The target is a polymerase beta nucleotidyltransferase domain-containing protein from unclassified Chloroflexota, or possibly one domain of it.

Target sequence: MTADRDWLRRFCYNLCMELSEEQRQKLRELGEKFDLELVLLYGSRIKGTSHEGSDVDIAVFTKKPIDFRTFLSLYSALSEVLAPLEGELDLVDLRGKDPLFLYQIFANSWLLYGDPTAYNEFRAFAFRNYFDSRDIFRLEKILVHRYQEYLNKTYAR

Starting minibinder sequence: GPTKKDYKLYAYRLLRKALSKIREARENGEDPLEAVREYRAQQSEEARRLFLSLMDFVIRRNPSFFDRDPSREEILDEIEQFFDKYPEFSQ

Co-folded model of the target and the binder:
Amino acid sequence: MTADRDWLRRFCYNLCMELSEEQRQKLRELGEKFDLELVLLYGSRIKGTSHEGSDVDIAVFTKKPIDFRTFLSLYSALSEVLAPLEGELDLVDLRGKDPLFLYQIFANSWLLYGDPTAYNEFRAFAFRNYFDSRDIFRLEKILVHRYQEYLNKTYAR
Amino acid sequence: GPTKKDYKLYAYRLLRKALSKIREARENGEDPLEAVREYRAQQSEEARRLFLSLMDFVIRRNPSFFDRDPSREEILDEIEQFFDKYPEFSQ
Repeated sequence: MTADRDWLRRFCYNLCMELSEEQRQKLRELGEKFDLELVLLYGSRIKGTSHEGSDVDIAVFTKKPIDFRTFLSLYSALSEVLAPLEGELDLVDLRGKDPLFLYQIFANSWLLYGDPTAYNEFRAFAFRNYFDSRDIFRLEKILVHRYQEYLNKTYAR
Repeated sequence: GPTKKDYKLYAYRLLRKALSKIREARENGEDPLEAVREYRAQQSEEARRLFLSLMDFVIRRNPSFFDRDPSREEILDEIEQFFDKYPEFSQ
């Protein structure tokens, strides 16, 4: 009970303390320039397992599909904005990702840019989609594992 | 559009991530190849091609690269050599 309250307080304070106002303004400008729906922080910095040199794990949800060249431009721009966090940026585009990946991201993430209502709607969708697809996802994981084993035995690298 | 520097920055990130995934998997008693494959699967088709080509290039030049803790200079050197040999990946 006391631990539950401490967790909530730590979570709220961490969300507020990660970005300066200057960084937030620059991030908003990037969100508009690249037509982003959401920018999320996830990974070790959310879980409290980060160390010196830990990655800055960023997920974006783009309003429209982007090509690789645009993704690289976004990566470079975000790296510049987030440089004060002192870690190497890892960027993923959430469009087209599988249900387990989306569930994991939305379960443990902080919203850095985007409409909070949209964020909560996407999060609710990610949870429903994952739970509705668990049997199919489990089967898919098994089939991918079997295929990878075939490749490893056939083409050993 | 993206510059050659942007491609090199991203390639550096990919090698650092592969090294991290392999180290992490070994520490946890997990399969390093599976960890790298899972990360690679979350990339776009073009990013996967760059990643696979880069890893293949590095492994052929230095078979133990992913079995040790290469320096930043070593990683940057591999990236420079890669784009020198395969400039089409920076287009």

Every structure and binding outcome here came from prediction rather than measurement.

## Mutant 1: R13E

In the binder's first helix, Arg13 formed a salt bridge with target Asp55, packed against Tyr75, Glu88 and Leu89, and hydrogen-bonded to the Leu89 backbone. The prediction for R13E was a large step down from the reference, meaning the best design so far, at this point the starting one.

Glu13 still touched Tyr75 but lost the salt bridge and hydrogen bond, and sat close to target Asp90. Repulsion between those negative charges probably contributed.

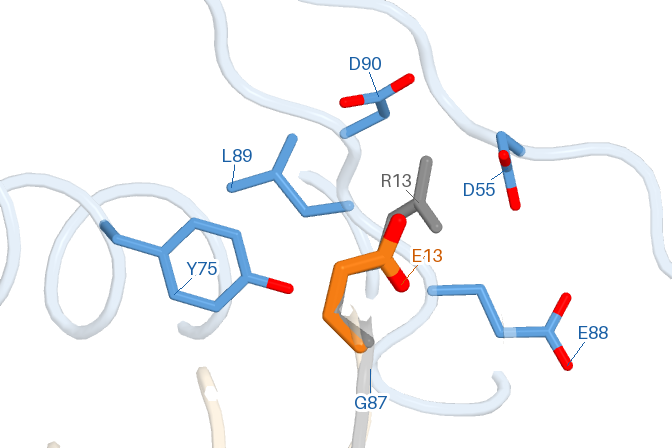
R13E, with the old side chain in gray, the new one in orange, and target residues including Asp55, Tyr75 and Asp90 in blue. Each close-up shows one of several predicted models, with close polar atoms joined by dashes; the discussion ignores those that don't recur across predictions.

## Mutant 2: D6T, K17R, A47V, I59W

In the first helix, binder Asp6 hydrogen-bonded to target Ser76, and Lys17 paired with Asp55 and Asp90. In the third, Ala47 touched target Phe68, while Ile59 had no lasting contact. Against the reference, these edits were predicted to make a poorer binder.

Thr6 traded Ser76 for Leu72, Val47 stayed on Phe68, and Trp59 found no partner. Arg17 added a salt bridge to Asp57, while binder Arg16 replaced Arg13 in pairing with Asp55. No single edit could be blamed.

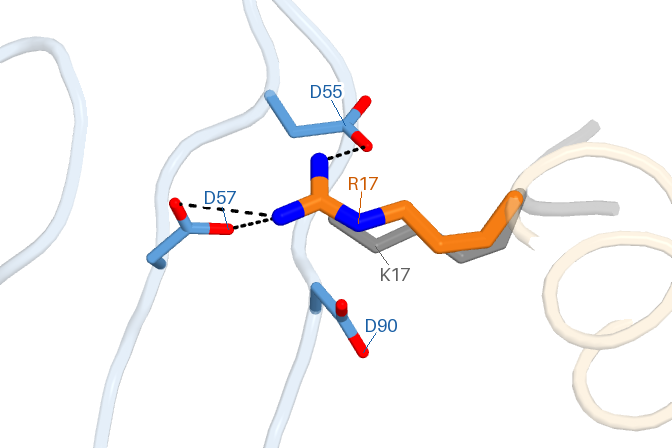
K17R beside target Asp55, Asp57 and Asp90.

## Mutant 3: R37F

Arg37, in the binder's second helix, only grazed target Gln148. Following R37F, the binder was predicted to bind far less tightly.

The mutant had no reliable placement on the target. So faint an original contact did not explain so large a loss.

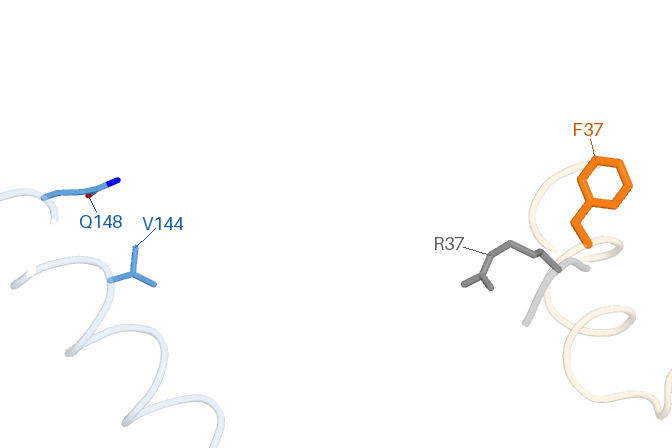
R37F near target Val144 and Gln148.

## Mutant 4: P2H, D6R, Y10V, R37N

Binder Pro2, in the opening loop, lay against target Arg69 and Leu72. Asp6 bonded to Ser76, Tyr10 packed against Phe68, Phe71, Leu72 and Tyr75, and Arg37 brushed Gln148. With these edits, the binder was expected to bind much less tightly.

No dependable complex emerged. Valine is probably too small to cover the greasy patch beneath Tyr10, though the other edits could also have contributed.

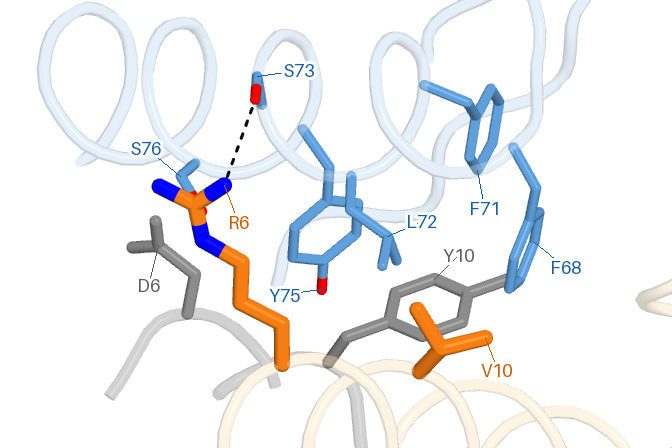
Y10V and D6R with target Phe68, Phe71, Leu72, Tyr75 and Ser76.

## Mutant 5: R37E

This edit reversed the charge of binder Arg37, at the fringe of the interface by target Gln148. Swapping in R37E left a weaker predicted binder.

Glu37 had no consistent target contact. As with phenylalanine, the interface offered little explanation, and the arginine may have mattered to the binder's own structure.

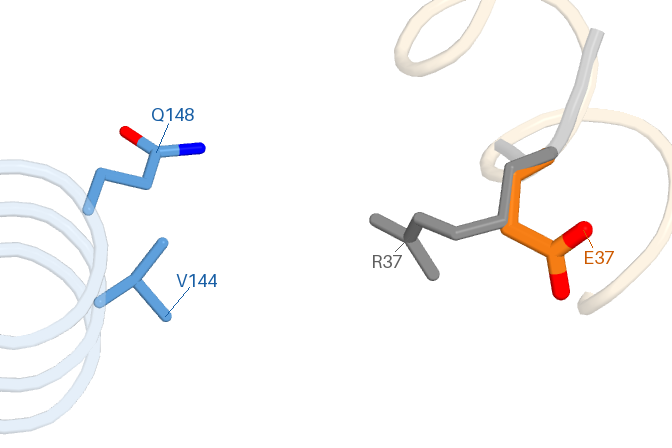
R37E near target Val144 and Gln148.

## Mutant 6: R13E, K17L, R37K, A47M

Binder Arg13 and Lys17 both paired with target Asp55, and Lys17 also with Asp90. Arg37 skimmed Gln148, and Ala47 touched Phe68. The computed result was a steep regression from the reference.

The binder's position became uncertain. R13E had been damaging alone, and K17L removed another positive charge facing the same acidic patch, although their shares of the loss could not be separated.

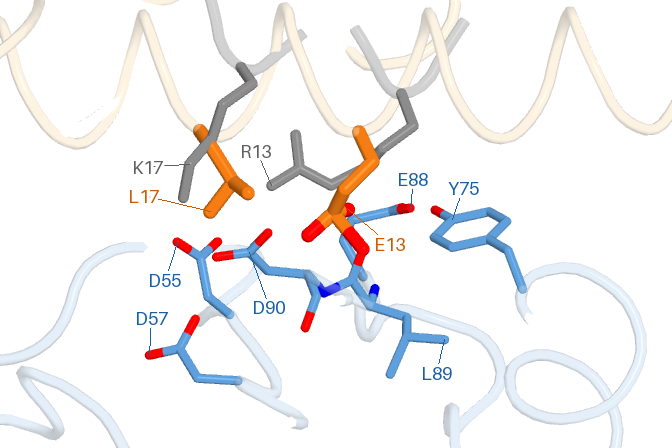
R13E and K17L with target Asp55, Asp57, Tyr75, Glu88 and Asp90.

## Mutant 7: A47F

Ala47, in the binder's third helix, rested its small methyl group against target Phe68. Compared with the reference, A47F was predicted to give a much poorer binder.

No convincing docked arrangement remained. An aromatic partner for Phe68 sounds attractive, but there was probably no room for a ring here. The mutants carrying valine or methionine had also lost ground, albeit with other edits.

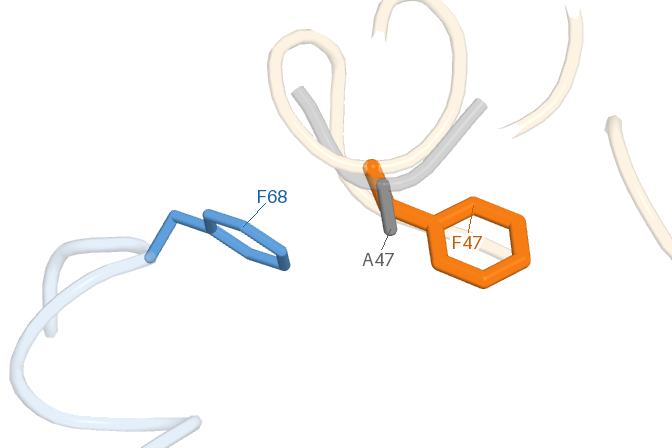
A47F beside target Phe68.

## Mutant 8: D56E

Binder Asp56, farther along the third helix, had no regular contact with the target. Following D56E, predicted binding was about as tight as the reference's.

Glu56 stayed uninvolved, and binder Pro2 slipped off target Leu72. Keeping the same charge away from the interface probably changed little, and the edit was not carried forward.

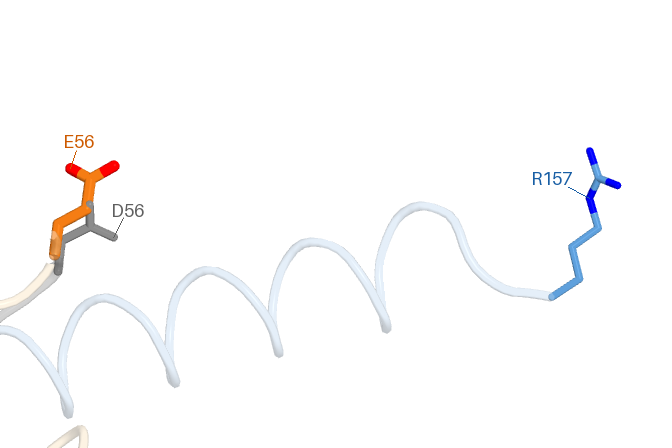
D56E with target Arg157.

## Mutant 9: P2A

Near the binder's N-terminus, Pro2 packed against target Arg69 and Leu72. With P2A, the binder was expected to bind more tightly, and this mutant became the reference.

Ala2 kept both contacts and added a hydrogen bond from its backbone to target Ser73. Proline lacks a backbone amide hydrogen and restricts the chain's shape, so alanine plausibly made that bond possible.

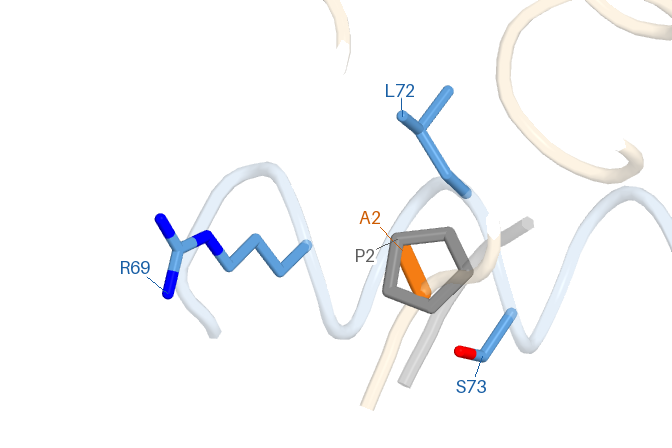
P2A with target Arg69, Leu72 and Ser73.

## Mutant 10: Q42R

Gln42, in the binder's second helix, packed against target Phe101 and hydrogen-bonded through its backbone to Lys97. Swapping in Q42R gave a stronger predicted binder, so it joined P2A in the reference.

Arg42 stayed on Phe101 but lost the Lys97 bond. Arginine's flat, positively charged tip can sit favorably on an aromatic ring, which may have helped, though no new contact accounted for the gain.

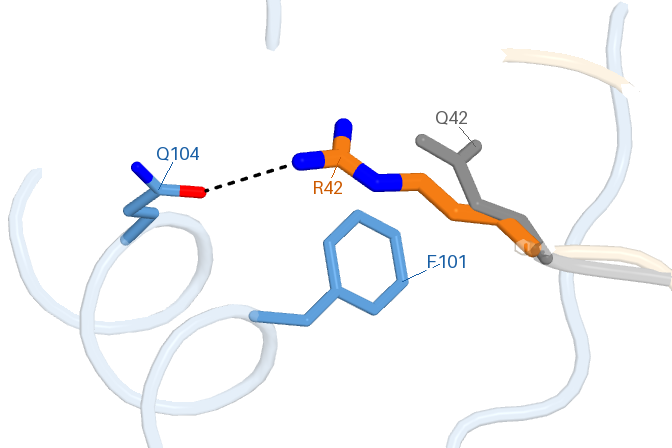
Q42R beside target Phe101 and Gln104.

## Mutant 11: Y7L, Y10A, R42L, S44N

Binder Tyr7 and Tyr10 both covered target Phe68 and Leu72, with Tyr10 extending to Phe71 and Tyr75. Arg42 lay on Phe101, and Ser44, in a loop, just reached Phe68. The prediction for this set fell far below the reference.

The binder could not be placed with confidence. Stripping both rings from the hydrophobic patch was a plausible cause, echoing the mutant with Y10V, but neither trial isolated position 10.

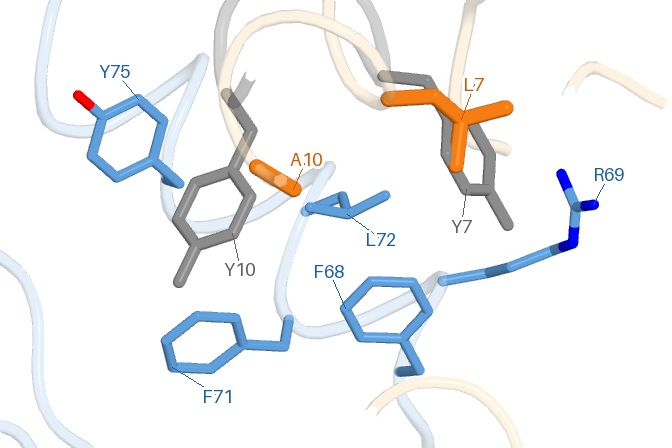
Y10A and Y7L with target Phe68, Arg69, Phe71, Leu72 and Tyr75.

## Mutant 12: R13M

In the current reference, binder Arg13 packed against target Tyr75 and Glu88 and formed a salt bridge with the latter. Against that design, R13M was predicted to make a better binder, and it was carried forward.

Met13 packed against Tyr75 and Asp90. Nearby, binder Tyr12 settled on Glu88 and Lys17 gained a salt bridge to Asp57. Position 13 apparently did not need a positive charge: a flexible, nonpolar chain could cover Tyr75 without the repulsion that glutamate had likely brought.

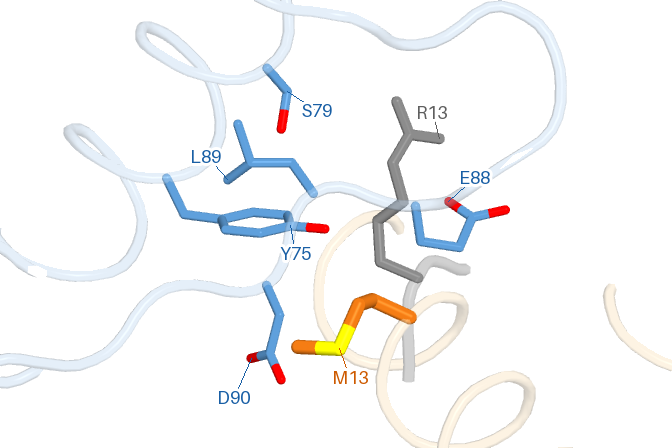
R13M with target Tyr75, Glu88, Leu89 and Asp90.

## Mutant 13: L50A

Leu50, in the binder's third helix, packed against target Phe68. Following L50A, the binder was predicted to hold the target far less tightly.

Ala50 no longer reached the target, and binder Tyr7 also came off Phe68. Binder Arg16 gained a salt bridge to Asp55 and the Arg42 backbone bonded to Lys97, evidently without compensating. Leucine's bulk may have supported the surrounding packing as well as touching the target.

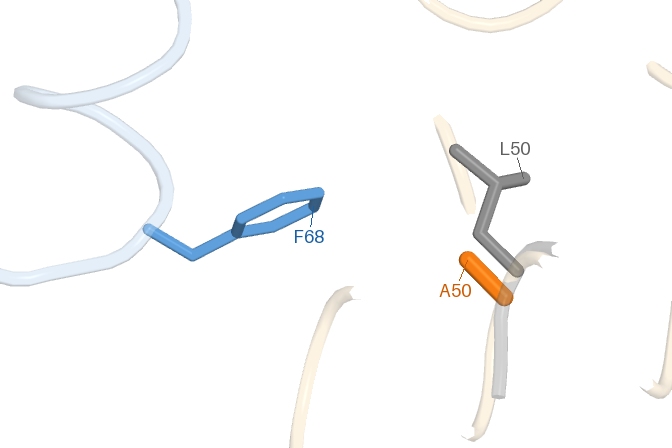
L50A beside target Phe68.

## Mutant 14: D6T, R16W, E34R, R37K

Binder Asp6 touched target Leu72 and hydrogen-bonded to Ser76, while Arg16 paired with Glu88. Glu34 and Arg37, in the second helix, had no persistent contacts. With these edits, much weaker binding was expected.

Thr6 kept only Leu72, Trp16 lay against Asp55 and Glu88 without a salt bridge, and Arg34 and Lys37 stayed uninvolved. Binder Gly1, Leu9 and Leu50 lost their contacts with target Ser73, Ser76 and Phe68, respectively. The lost polar bonds may have mattered, but no edit was tested alone.

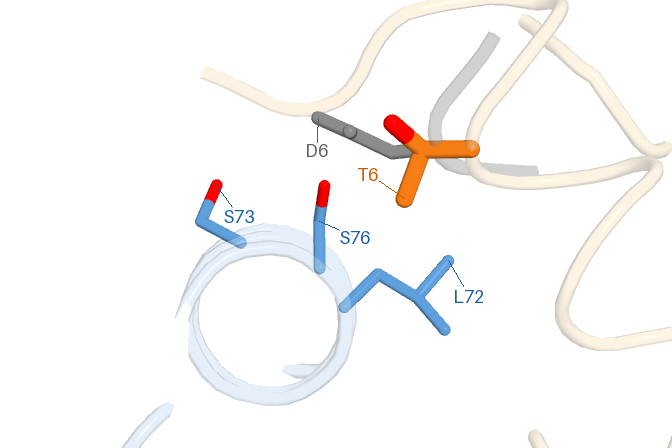
D6T with target Leu72, Ser73 and Ser76.

## Mutant 15: E46W

Glu46, early in the binder's third helix, packed against target Phe68. Swapping in E46W left a much weaker predicted binder.

Trp46 touched both Phe68 and Phe71, so the contacts did not explain the decline. As suspected for A47F, a bulky ring here may have disturbed the fit.

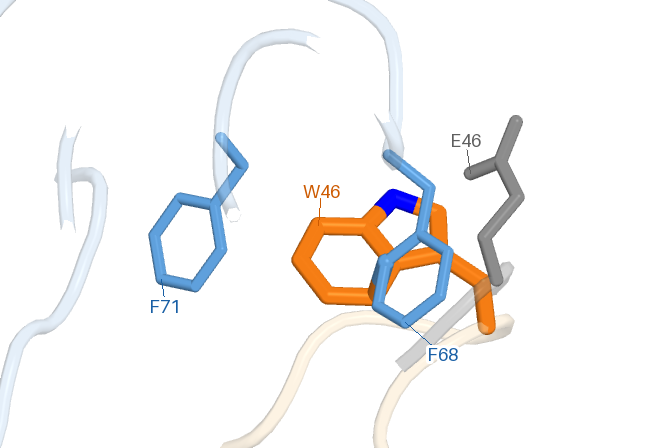
E46W with target Phe68 and Phe71.

## Mutant 16: E34Q

Glu34 sat in the binder's second helix with no stable target partner. The computed result for E34Q was essentially no change, and the reference stayed as it was.

Gln34 found no partner either, suggesting that this negative charge mattered little to the interface.

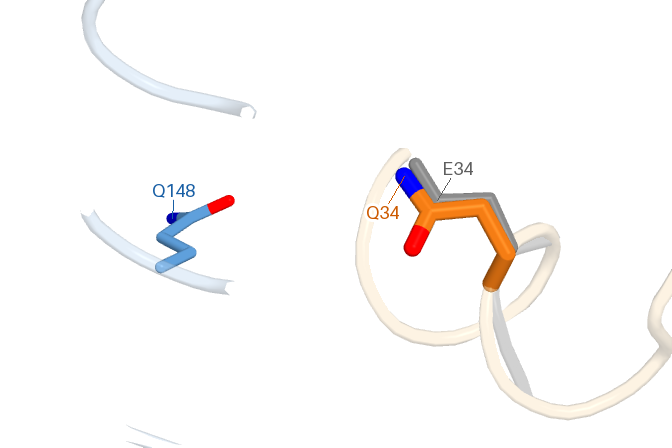
E34Q with target Gln148.

## Mutant 17: Y7F, Y10F, Y12F, Q43K

Binder Tyr7 and Tyr10 covered the target's hydrophobic patch around Phe68 and Leu72, Tyr12 leaned on Glu88, and Gln43, in a loop, barely reached Leu91. Against the reference, these edits were predicted to make a better binder, and all four were kept.

Phe7 added Arg69 to its contacts, Phe10 preserved the tyrosine's packing, and Phe12 shifted to Glu86 and Gly87. Lys43 formed a salt bridge with Asp90 and a hydrogen bond to the Leu91 backbone. Elsewhere, binder Arg16 paired with Asp55, and Leu50 lost its direct contact with Phe68, so that contact was apparently dispensable here.

Dropping the hydroxyls may have suited the nonpolar surface, and lysine complemented the acidic one, but the credit belonged to the group.

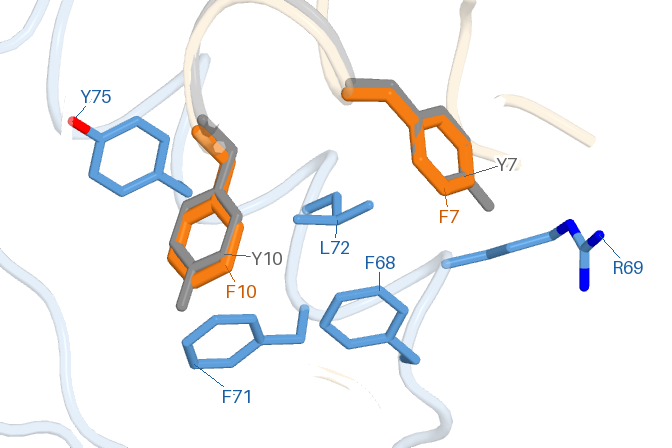
Y10F and Y7F with target Phe68, Arg69, Phe71, Leu72 and Tyr75.

## Mutant 18: Q91E

The binder's last residue, Gln91, hydrogen-bonded through its backbone to target Arg69. Following Q91E, predicted binding was roughly unchanged, and the edit was not retained.

Glu91 made the same backbone bond and no salt bridge, which probably explained why the side chain made so little difference.

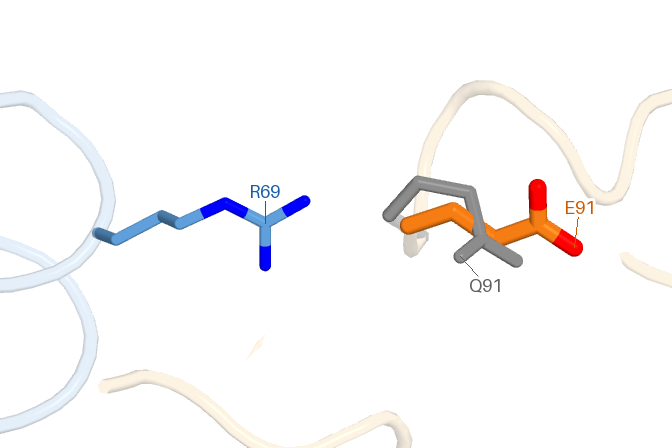
Q91E beside target Arg69.

## What the predictions favor

The best design was mutant 17, carrying P2A, Y7F, Y10F, Y12F, R13M, Q42R and Q43K. It had a confidently modelled interface and was predicted to bind far better than the starting design.

Final sequence: GATKKDFKLFAFMLLRKALSKIREARENGEDPLEAVREYRARKSEEARRLFLSLMDFVIRRNPSFFDRDPSREEILDEIEQFFDKYPEFSQ

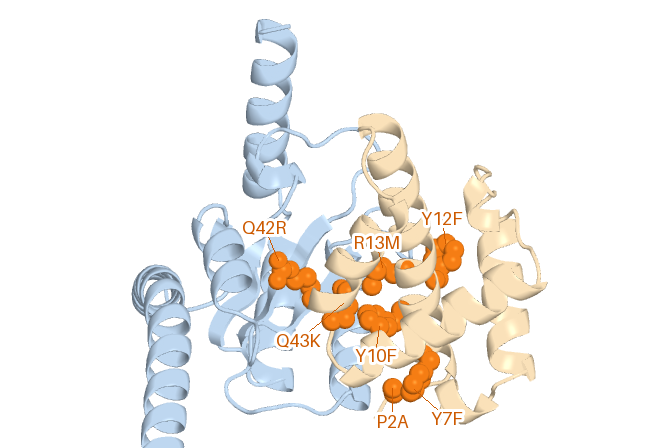
The final complex, with the target in pale blue, the binder in pale orange, and side chains that differ from the start as orange spheres.

The predictions favor covering the target's hydrophobic patch of Phe68, Phe71, Leu72 and Tyr75 with aromatic rings at binder positions 7 and 10 and an uncharged methionine at 13. Beside Phe68, they favor keeping Glu46, a small Ala47 and a bulkier Leu50.

Around that patch, they favor positive charges facing the target's acidic residues. In the final model, binder Arg16 paired with Asp55, Lys17 with Asp55, Asp57 and Asp90, and Lys43 with Asp90, while Arg42 lay on Phe101 and reached Asp98. Hydrogen bonds rounded out the interface, from the binder's Ala2 backbone to Ser73, Asp6 to Ser76, and Tyr39 to Asp90.

The predictions argue against a negative charge at binder position 13, large rings at 46 or 47, shrinking Leu50 and, less certainly, small side chains at 10. They also favor leaving Arg37 alone, even though it hardly touched the target.